An antibody Fv against a DUF4926 domain-containing protein from Oceanithermus

The surface that this antibody covers has three parts: a short helix near the target's N-terminus, an adjoining patch of hydrophobic side chains on beta strands, and a loop rich in aspartate. All the structures and binding effects described here are model predictions, and experiments might tell a different story.

Target sequence: MSTTHPKPLGDAVLDLKPGDRLFDPQAHRGYLIYGIRIYDDYDHGMLDTYFDLIAEDGTHVVLQGLAISRWEKL

Starting Fv: VH: EVQLQQSGAELVKPGASVKLSCTSSGFKYRIMKQQWVKQRPEEGLEWIGRILPIILSTKYDPKFQGKATITVDTSSNTAYLQLNSLTSEDTALYYCTRTVFTFSKRFDYWGQGTLVTVSA VL: DIQMTQSPASLSASVGETVTITCRASGNIGNYLSWFQQKQGKSPQLLVYSASNLADGVPSRFSGSGSGTQYSLKINSLQPEDFGTYYCQHYGSGIVTFGGGTKLEIK

Backbone model:
């Protein structure tokens, strides 16, 4: 017996790549990663990493890795 | 267990080039820094540069601009350091290292080092 | 570019003593400072990051402190395995800079 509920990404944010799809369970919205930006100035991993996202409705957003760490990978 | 396995020692002539390799195993994160560090005998550590493999972005210490080129082959989890126009000043131990920052923690992994000896 | 001046260059101490190693930056580095230990013939190992955070598995006798341009590594109650060379590292500007190192020898 196993649960069918996906787990939050947590540190797995650091294993994402363009083309991966994400789900925000609170907003009940899906996103596609189309780019990744990394800033070296702070050297904080998911705090320095930003994801270029397309929502299901076509809206573009850029979010920090920490912000999506509570999301799920589809 | 994470391991960074570096290529074997090199004995090369002045003016030549050398390409060192560093293959990782047991490492799962795509978003990380792959770096190279020089240590001359009885000397301190010098940072050469780094590559961010997920976006293929490089940075170098100005002292190594034109001397060093860092590349990766992501399919084999291998990073490379090419050193050009070798002189006796390039005789050193060369480390590859990976740095990952999770939410609040830093993890560093180091290879065993590759000795390069430049001798006429 | 930021330069790191580490002192002392060498230090002799006995098992059980407490030592302090310092690192001065040429400008404010915002606590983006790490400490490494390198034992003879071995690769460097991370001890401290972000000025004061111990890396996993590092004994609590190690502590980092400082802010702005001045930073210290303190080693309480030295053990035989603590002898080696210590380096500070600034990492917060995309260019990484090591201090010159401190060789800690048994007295």
């Amino acid at each position: 017996m196993s649960t069918t509920h996906p787990k939050p990404l947590g540190d797995a944010v650091l294993d994402l790549k363009p083309g991966d799809r994400l789900f925000d369970p609170q907003a009940h919205r899906g996103y596609l990663i189309y780019g990744i930006r990394i800033y070296d100035d702070y050297d904080h991993g998911m705090l320095d990493t930003y994801f270029d996202l397309i929502a299901e409705d076509g809206t573009h957003v850029v979010l920090q890795g920490l912000a999506i760490s509570r999301w799920e990978k589809l | 267990e994470v391991q960074l396995q570096q290529s074997g020692a090199e004995l090369v002539k002045p003016g030549a080039s050398v390409k060192l390799s560093c293959t990782s195993s047991g490492f799962k994160y795509r978003i990380m820094k792959q770096q190279w560090v020089k240590q001359r005998p009885e000397e301190g550590l010098e940072w050469i540069g780094r590559i961010l493999p997920i976006i293929l972005s490089t940075k170098y210490d100005p002292k190594f601009q034109g001397k060093a080129t860092i590349t990766v082959d992501t399919s084999s989890n291998t990073a490379y350091l090419q050193l050009n126009s070798l002189t006796s000043e390039d005789t050193a131990l060369y480390y590859c290292t990976r740095t990952v920052f999770t939410f609040s923690k830093r993890f560093d992994y180091w290879g065993q080092g590759t000795l390069v000896t430049v001798s006429a | 570019d930021i330069q790191m001046t580490q002192s002392p260059a060498s230090l002799s101490a006995s098992v059980g003593e407490t030592v302090t190693i310092t690192c001065r930056a040429s400008g404010n580095i915002g606590n983006y400072l790490s400490w490494f230990q390198q034992k003879q013939g071995k690769s460097p190992q991370l001890l401290v990051y972000s000025a004061s955070n111990l890396a996993d598995g590092v004994p609590s006798r190690f502590s980092g402190s400082g802010s702005g341009t001045q930073y210290s590594l303190k080693i309480n109650s030295l053990q035989p395995e603590d002898f080696g060379t210590y380096y500070c590292q600034h990492y917060g500007s995309g260019i990484v800079t090591f201090g010159g190192g401190t060789k800690l020898e048994i007295k």

Antibody residues carry the prefix H: for the heavy chain or L: for the light chain, and target residues carry none. Numbering is sequential along each chain and follows no antibody scheme. Each variant is built from, and compared with, the best design up to that point, called the parent sequence.

In the starting complex, CDR-H1 lies against the helix at D11, L14 and D15, and reaches T49 and F51 on the strands. CDR-H2 covers I36 and I38. The acidic loop, D40 to H44, meets CDR-H3, the light chain and the positive charges of H:K33 and H:R50.

The first variant, H:Y29→I + L:Y91→N + L:G92→A, is predicted to be strongly deleterious. In the parent, H:Y29 rests on D11 and L14, L:Y91 rests on D43, and L:G92 just grazes D41 and Y42. The variant has no reliable modelled pose, so its contacts are unknown. Removing broad aromatic rings from both the helix and the loop may be the cause, although the three changes cannot be separated.

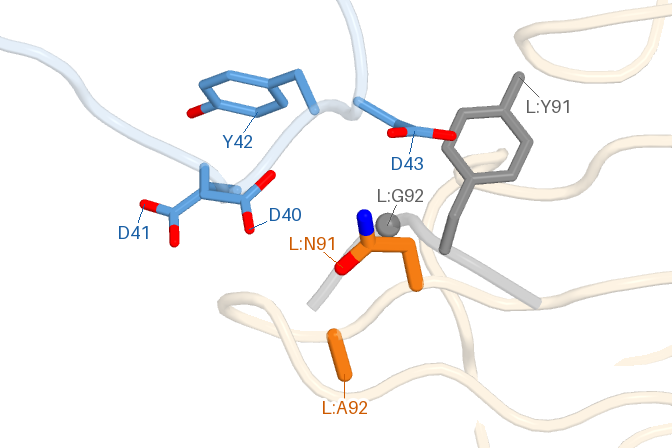
L:Y91→N and L:G92→A beside target residues D40 to D43, with old side chains in gray, new ones in orange and the target's residues in blue. Each close-up shows one of several predicted models, with close polar atoms joined by dashes; the text goes by what most predictions agree on, which may be fewer bonds.

With H:L52→N + L:Y32→H + L:Y91→V, predicted binding is greatly reduced. The original residues touch I38, the Y42 and H44 rings, and D43, respectively. Asparagine is a polar partner for an isoleucine, and both light-chain replacements offer less surface than tyrosine. These explanations remain tentative because the complex again cannot be modelled with confidence.

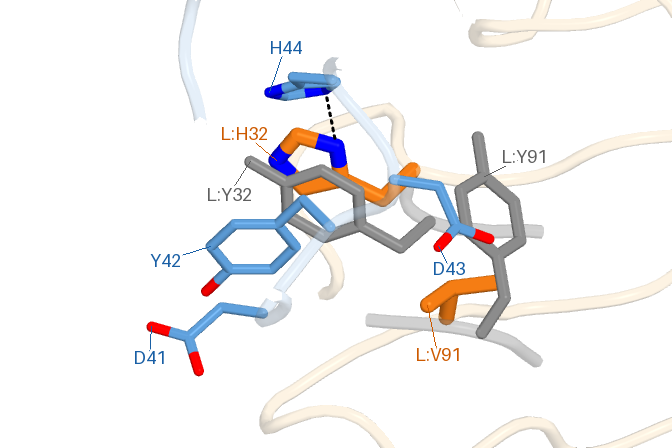
L:Y32→H and L:Y91→V with target residues D41 to H44.

H:Y29→P + H:R50→K + L:Y32→R is far inferior by the score. It replaces the tyrosines that contact the helix and the loop, along with the arginine that forms a salt bridge to D40. Lysine keeps that charge but has less reach and fewer hydrogen-bond donors, while proline restricts the backbone. With no dependable pose, none of these can be singled out.

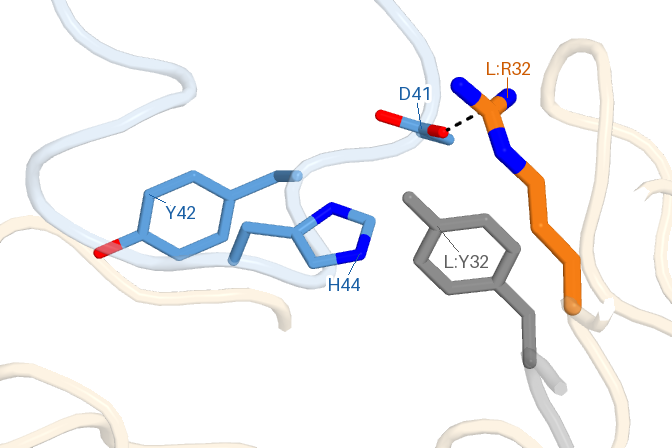
L:Y32→R near target residues D41, Y42 and H44.

H:F101→M + L:G92→K is predicted to strengthen binding. The phenylalanine in CDR-H3 lies against D43, H44 and G45. Methionine stays against H44 and G45, and its backbone now makes hydrogen bonds to Y42 and the backbone of M46. A flexible, unbranched side chain may let the two main chains approach more closely. L:K92 has no persistent contact where the glycine had a marginal one, though its charge could suit the acidic surroundings. Elsewhere, H:K59 gains a salt bridge to D41. The changes share the credit, and both enter the parent sequence.

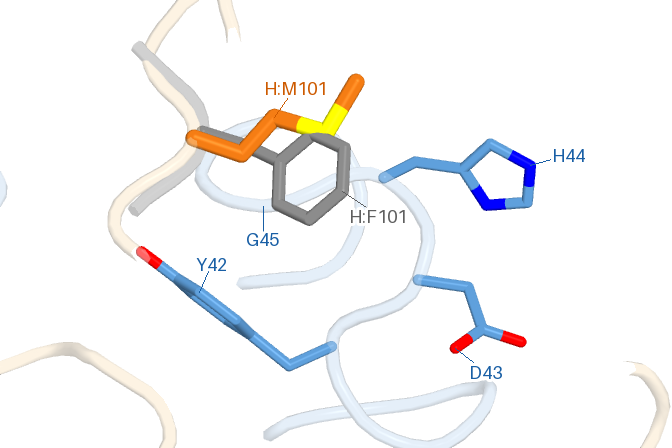
H:F101→M against target residues Y42 to G45.

On this new parent, H:I31→V + L:S93→H is predicted to weaken binding sharply. Valine preserves the backbone hydrogen bonds and the packing on L14 and T49 but, being one carbon shorter, no longer reaches F51. L:H93 makes hydrogen bonds to D41 and D43, where the serine had no lasting contact. Meanwhile H:K33 loses its hold on D41, and H:R50 switches from D41 to D40. The added polar contacts apparently fail to offset the poorer hydrophobic fit or the rearranged charges.

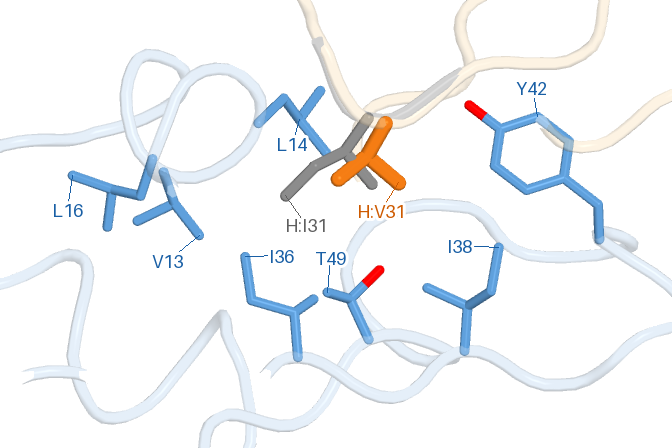
H:I31→V among target residues that include L14, I36, I38 and T49.

H:Y29→L + L:Y91→I is also predicted to be highly deleterious. Leucine keeps the contact with L14 but gives up D11, suggesting that the longer tyrosine spans this face of the helix better. L:I91 still touches D43 and adds Y42. Around the loop, salt bridges form to D40 and D43, while H:K33 releases D41 and H:I31 loses its backbone hydrogen bond to Y42. Gaining salt bridges is thus no guarantee of a better design.

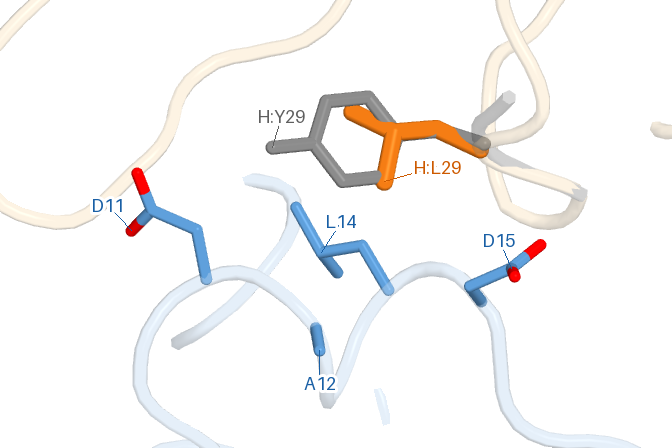
H:Y29→L beside target residues D11, A12, L14 and D15.

Predicted binding is much reduced for H:I31→L + H:R50→Q + L:G94→L, and the pose is uncertain. Leucine has the volume of isoleucine but branches at a different carbon, so it may fit poorly among L14, T49 and F51. Glutamine cannot reproduce the parent's salt bridge from H:R50 to D41, and L:L94 adds bulk where glycine only brushes that same aspartate.

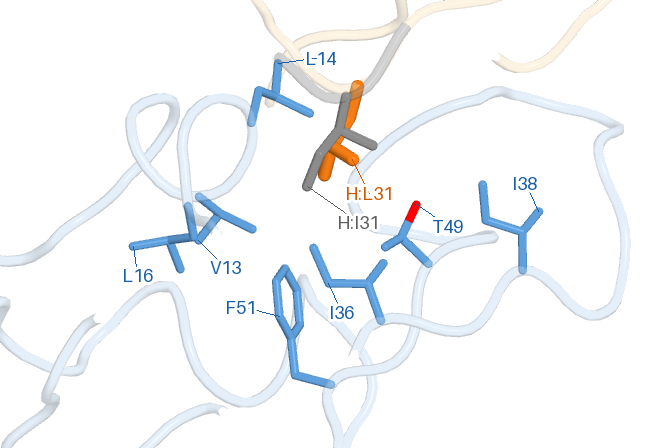
H:I31→L with surrounding target residues, including L14, T49 and F51.

H:Y29→H + H:M101→F + L:G94→K proves markedly inferior by the score. Histidine, like leucine before it, touches L14 but misses D11. The restored phenylalanine lies on Y42 and G45 without the backbone hydrogen bonds seen with methionine. L:K94 reaches D41 but forms no salt bridge, and the H:K59 bridge to D41 disappears, as does the contact of L:Y91 with D43. The result is consistent with a preference for methionine at H:101, without isolating it.

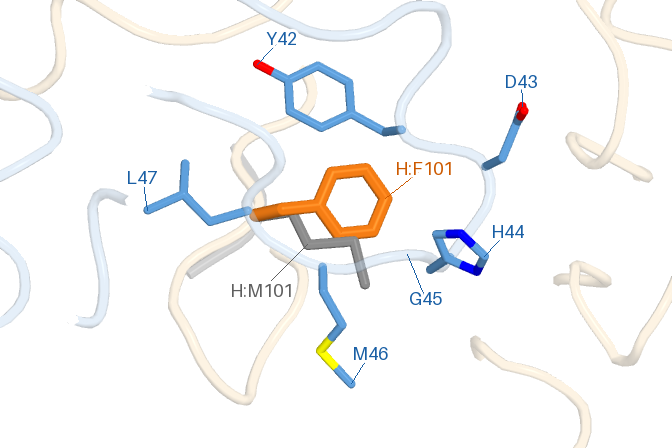
H:M101→F with target residues Y42 to L47.

H:Y29→V + H:T99→G + H:V100→A is predicted to weaken binding greatly. None of these smaller residues keeps a stable contact, and the antibody shifts on the target. H:R30 loses its backbone pairing with L14 and its packing on D15, although it finds another hydrogen bond to L14 and H:K28 pairs with D15. Since H:T99 and H:V100 scarcely touch the target in the parent, any contribution they make may lie in shaping CDR-H3.

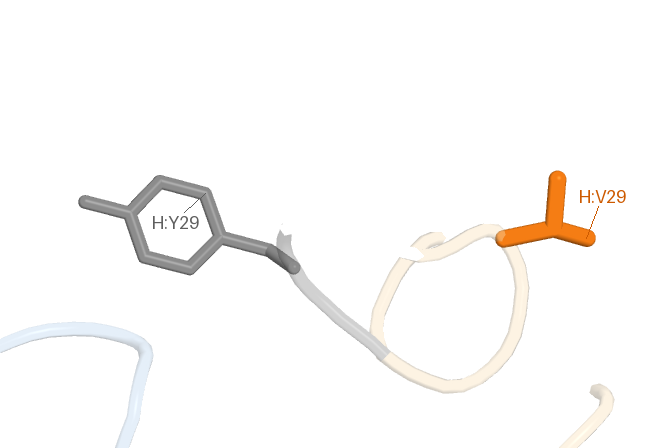
H:Y29→V, with the old binder superimposed on the new pose and no target residue close enough to be drawn.

For H:T99→F + L:Y91→N + L:S93→K, the predicted effect is strongly deleterious. Local contacts do little to explain it: H:F99 gains packing on D43, L:N91 adds a hydrogen bond to D43, and L:K93 comes just within reach of D40 and D41. New salt bridges also form on the loop. At the helix, however, H:R30 loses both its salt bridge and its hydrogen bond to D15. One reading is that a closer fit at the loop comes at the expense of the helix.

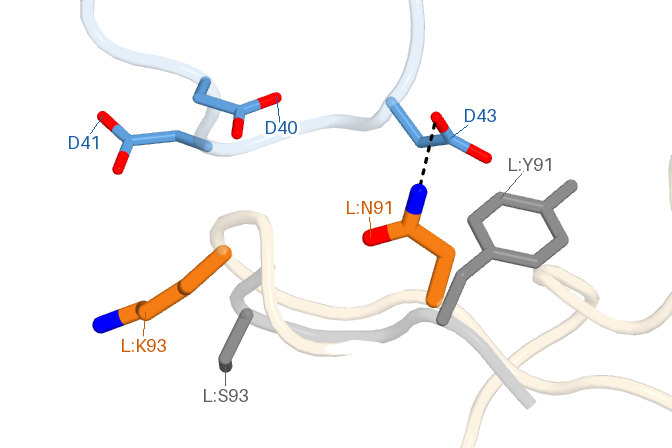
L:Y91→N and L:S93→K near target residues D40, D41 and D43, with the old binder superimposed on the new pose.

H:L52→F + H:M101→F causes a large drop in predicted binding. H:F52 contacts D40, M46 and L47 in place of I38, and H:F101 touches only M46, lacking the methionine's backbone hydrogen bonds. The whole pose moves, so that H:Y29 leaves D11 and L14 and H:R30 loses its backbone pairing with L14. Either ring, or the two together, could be displacing the antibody.

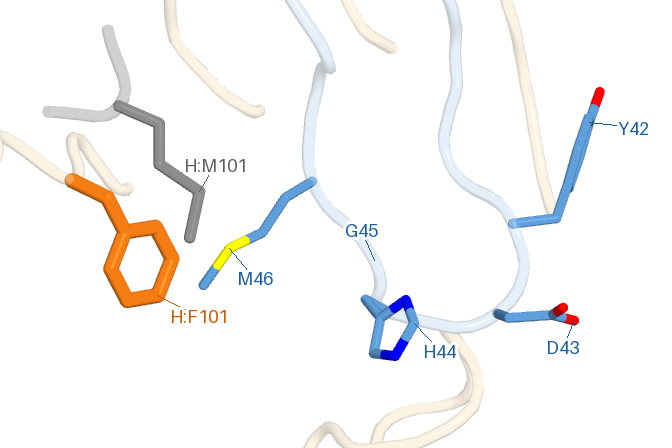
H:M101→F beside target residues Y42 to M46.

H:Y29→E + H:I55→L is predicted to be severely deleterious and yields no trustworthy pose. Glutamate would put a negative charge near D11 and D15 while removing the ring that covers L14, so repulsion and lost packing are both plausible. H:I55→L looks milder, but it reshapes a side chain that rests on I38 and may contribute too.

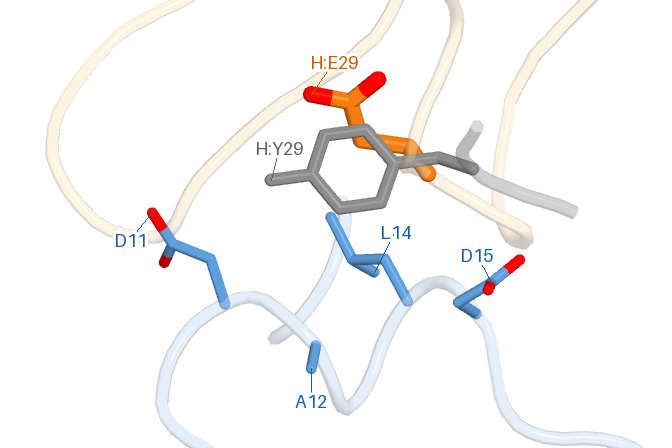
H:Y29→E near target residues D11, L14 and D15, with the variant superimposed on the parent's pose.

H:R30→L + H:I31→F + H:I54→V is far inferior to the parent by the score. Leucine cannot supply the arginine's salt bridge to D15, phenylalanine may crowd the space bounded by L14, T49 and F51, and valine shortens the side chain that meets I36. These are inferences from the parent, since the variant cannot be placed reliably.

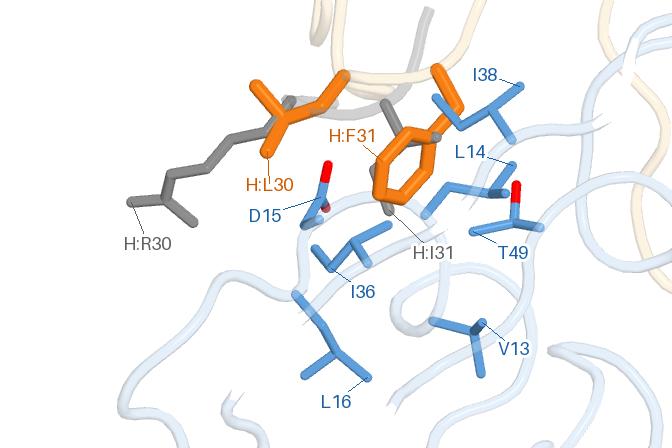
H:R30→L and H:I31→F among target residues that include L14, D15, I36 and T49.

H:R30→W + H:R50→S + L:Y91→R leaves predicted binding much reduced and the pose in doubt. It removes the arginines that pair with D15 and D41, as well as the ring lying on D43. Any relief from taking a positive charge away from K17, or any benefit from adding one near D43, appears insufficient.

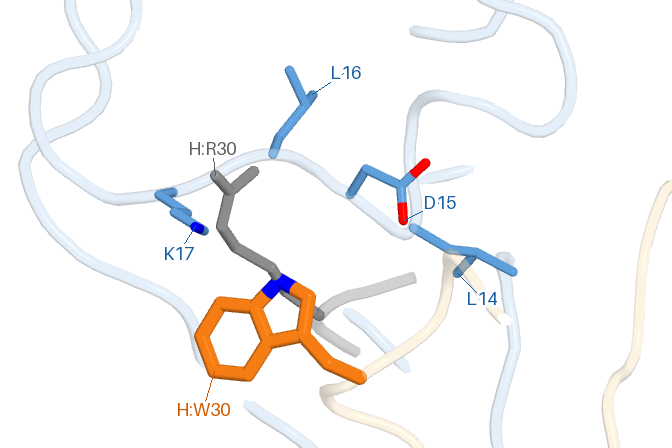
H:R30→W with target residues L14 to K17.

H:L52→Y + L:Y32→F + L:S93→N is predicted to be beneficial. Tyrosine keeps the leucine's contact with I38, unlike the phenylalanine tried there alongside H:M101→F; either its hydroxyl or the different accompanying changes could account for this. L:F32 lies on Y42, an aromatic partner, where the parent's tyrosine touches D43 and H44. L:N93 makes only a faint contact with D40. H:R50 and H:K59 now pair with D40 and H:R106 with D43, while H:K33 leaves D41 and H:I31 loses its hydrogen bond to Y42. Similar exchanges occur in inferior variants, so they cannot alone explain the gain. All three changes are kept.

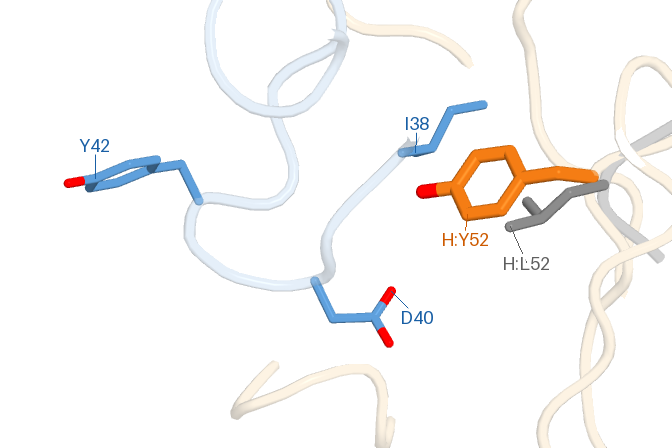
H:L52→Y with target residues I38, D40 and Y42.

This variant is the best overall. It differs from the starting Fv by H:L52→Y + H:F101→M + L:Y32→F + L:G92→K + L:S93→N, and its predicted binding is greatly improved over the start, with a confidently modelled interface.

Final Fv: VH: EVQLQQSGAELVKPGASVKLSCTSSGFKYRIMKQQWVKQRPEEGLEWIGRIYPIILSTKYDPKFQGKATITVDTSSNTAYLQLNSLTSEDTALYYCTRTVMTFSKRFDYWGQGTLVTVSA VL: DIQMTQSPASLSASVGETVTITCRASGNIGNFLSWFQQKQGKSPQLLVYSASNLADGVPSRFSGSGSGTQYSLKINSLQPEDFGTYYCQHYKNGIVTFGGGTKLEIK

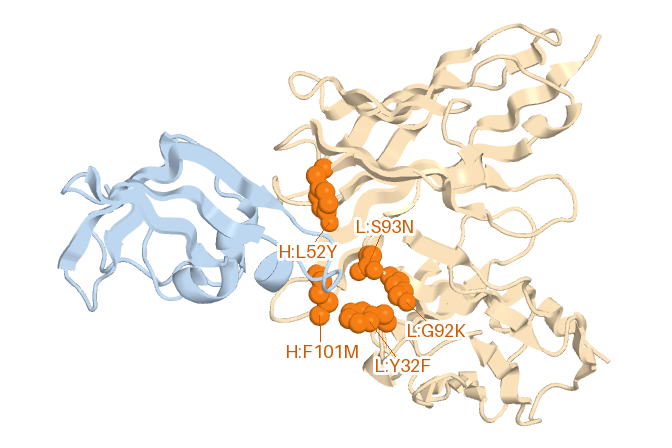
The final complex, with the target in pale blue, the antibody in pale orange and the side chains that differ from the start as orange spheres.

The predictions favor a binder that holds the helix, the strands and the acidic loop together. At the helix, they favor tyrosine at H:29 across D11 and L14, arginine at H:30 against D15, and isoleucine at H:31 reaching L14, T49 and F51, with the backbones of H:30 and H:31 bonded to L14. In the final model, H:T102 and H:S104 add hydrogen bonds to D11, and H:F103 covers G10, M46, L66 and S69. The strand residues I36 and I38 take nonpolar surface, supplied by H:I55 and H:Y52.

At the loop, the predictions favor positive charges placed to meet the aspartates, with H:R50 and H:K59 at D40 and H:K33 and H:R106 at D43. Aromatic rings at L:32 and L:91 and a flexible methionine at H:101 complete the fit. They disfavor replacing H:Y29, H:R30, H:I31, H:R50 or L:Y91, restoring phenylalanine at H:101, and adding loop contacts at the cost of the helix. Because every variant combines several changes, these preferences are firmer as a pattern than for any single position.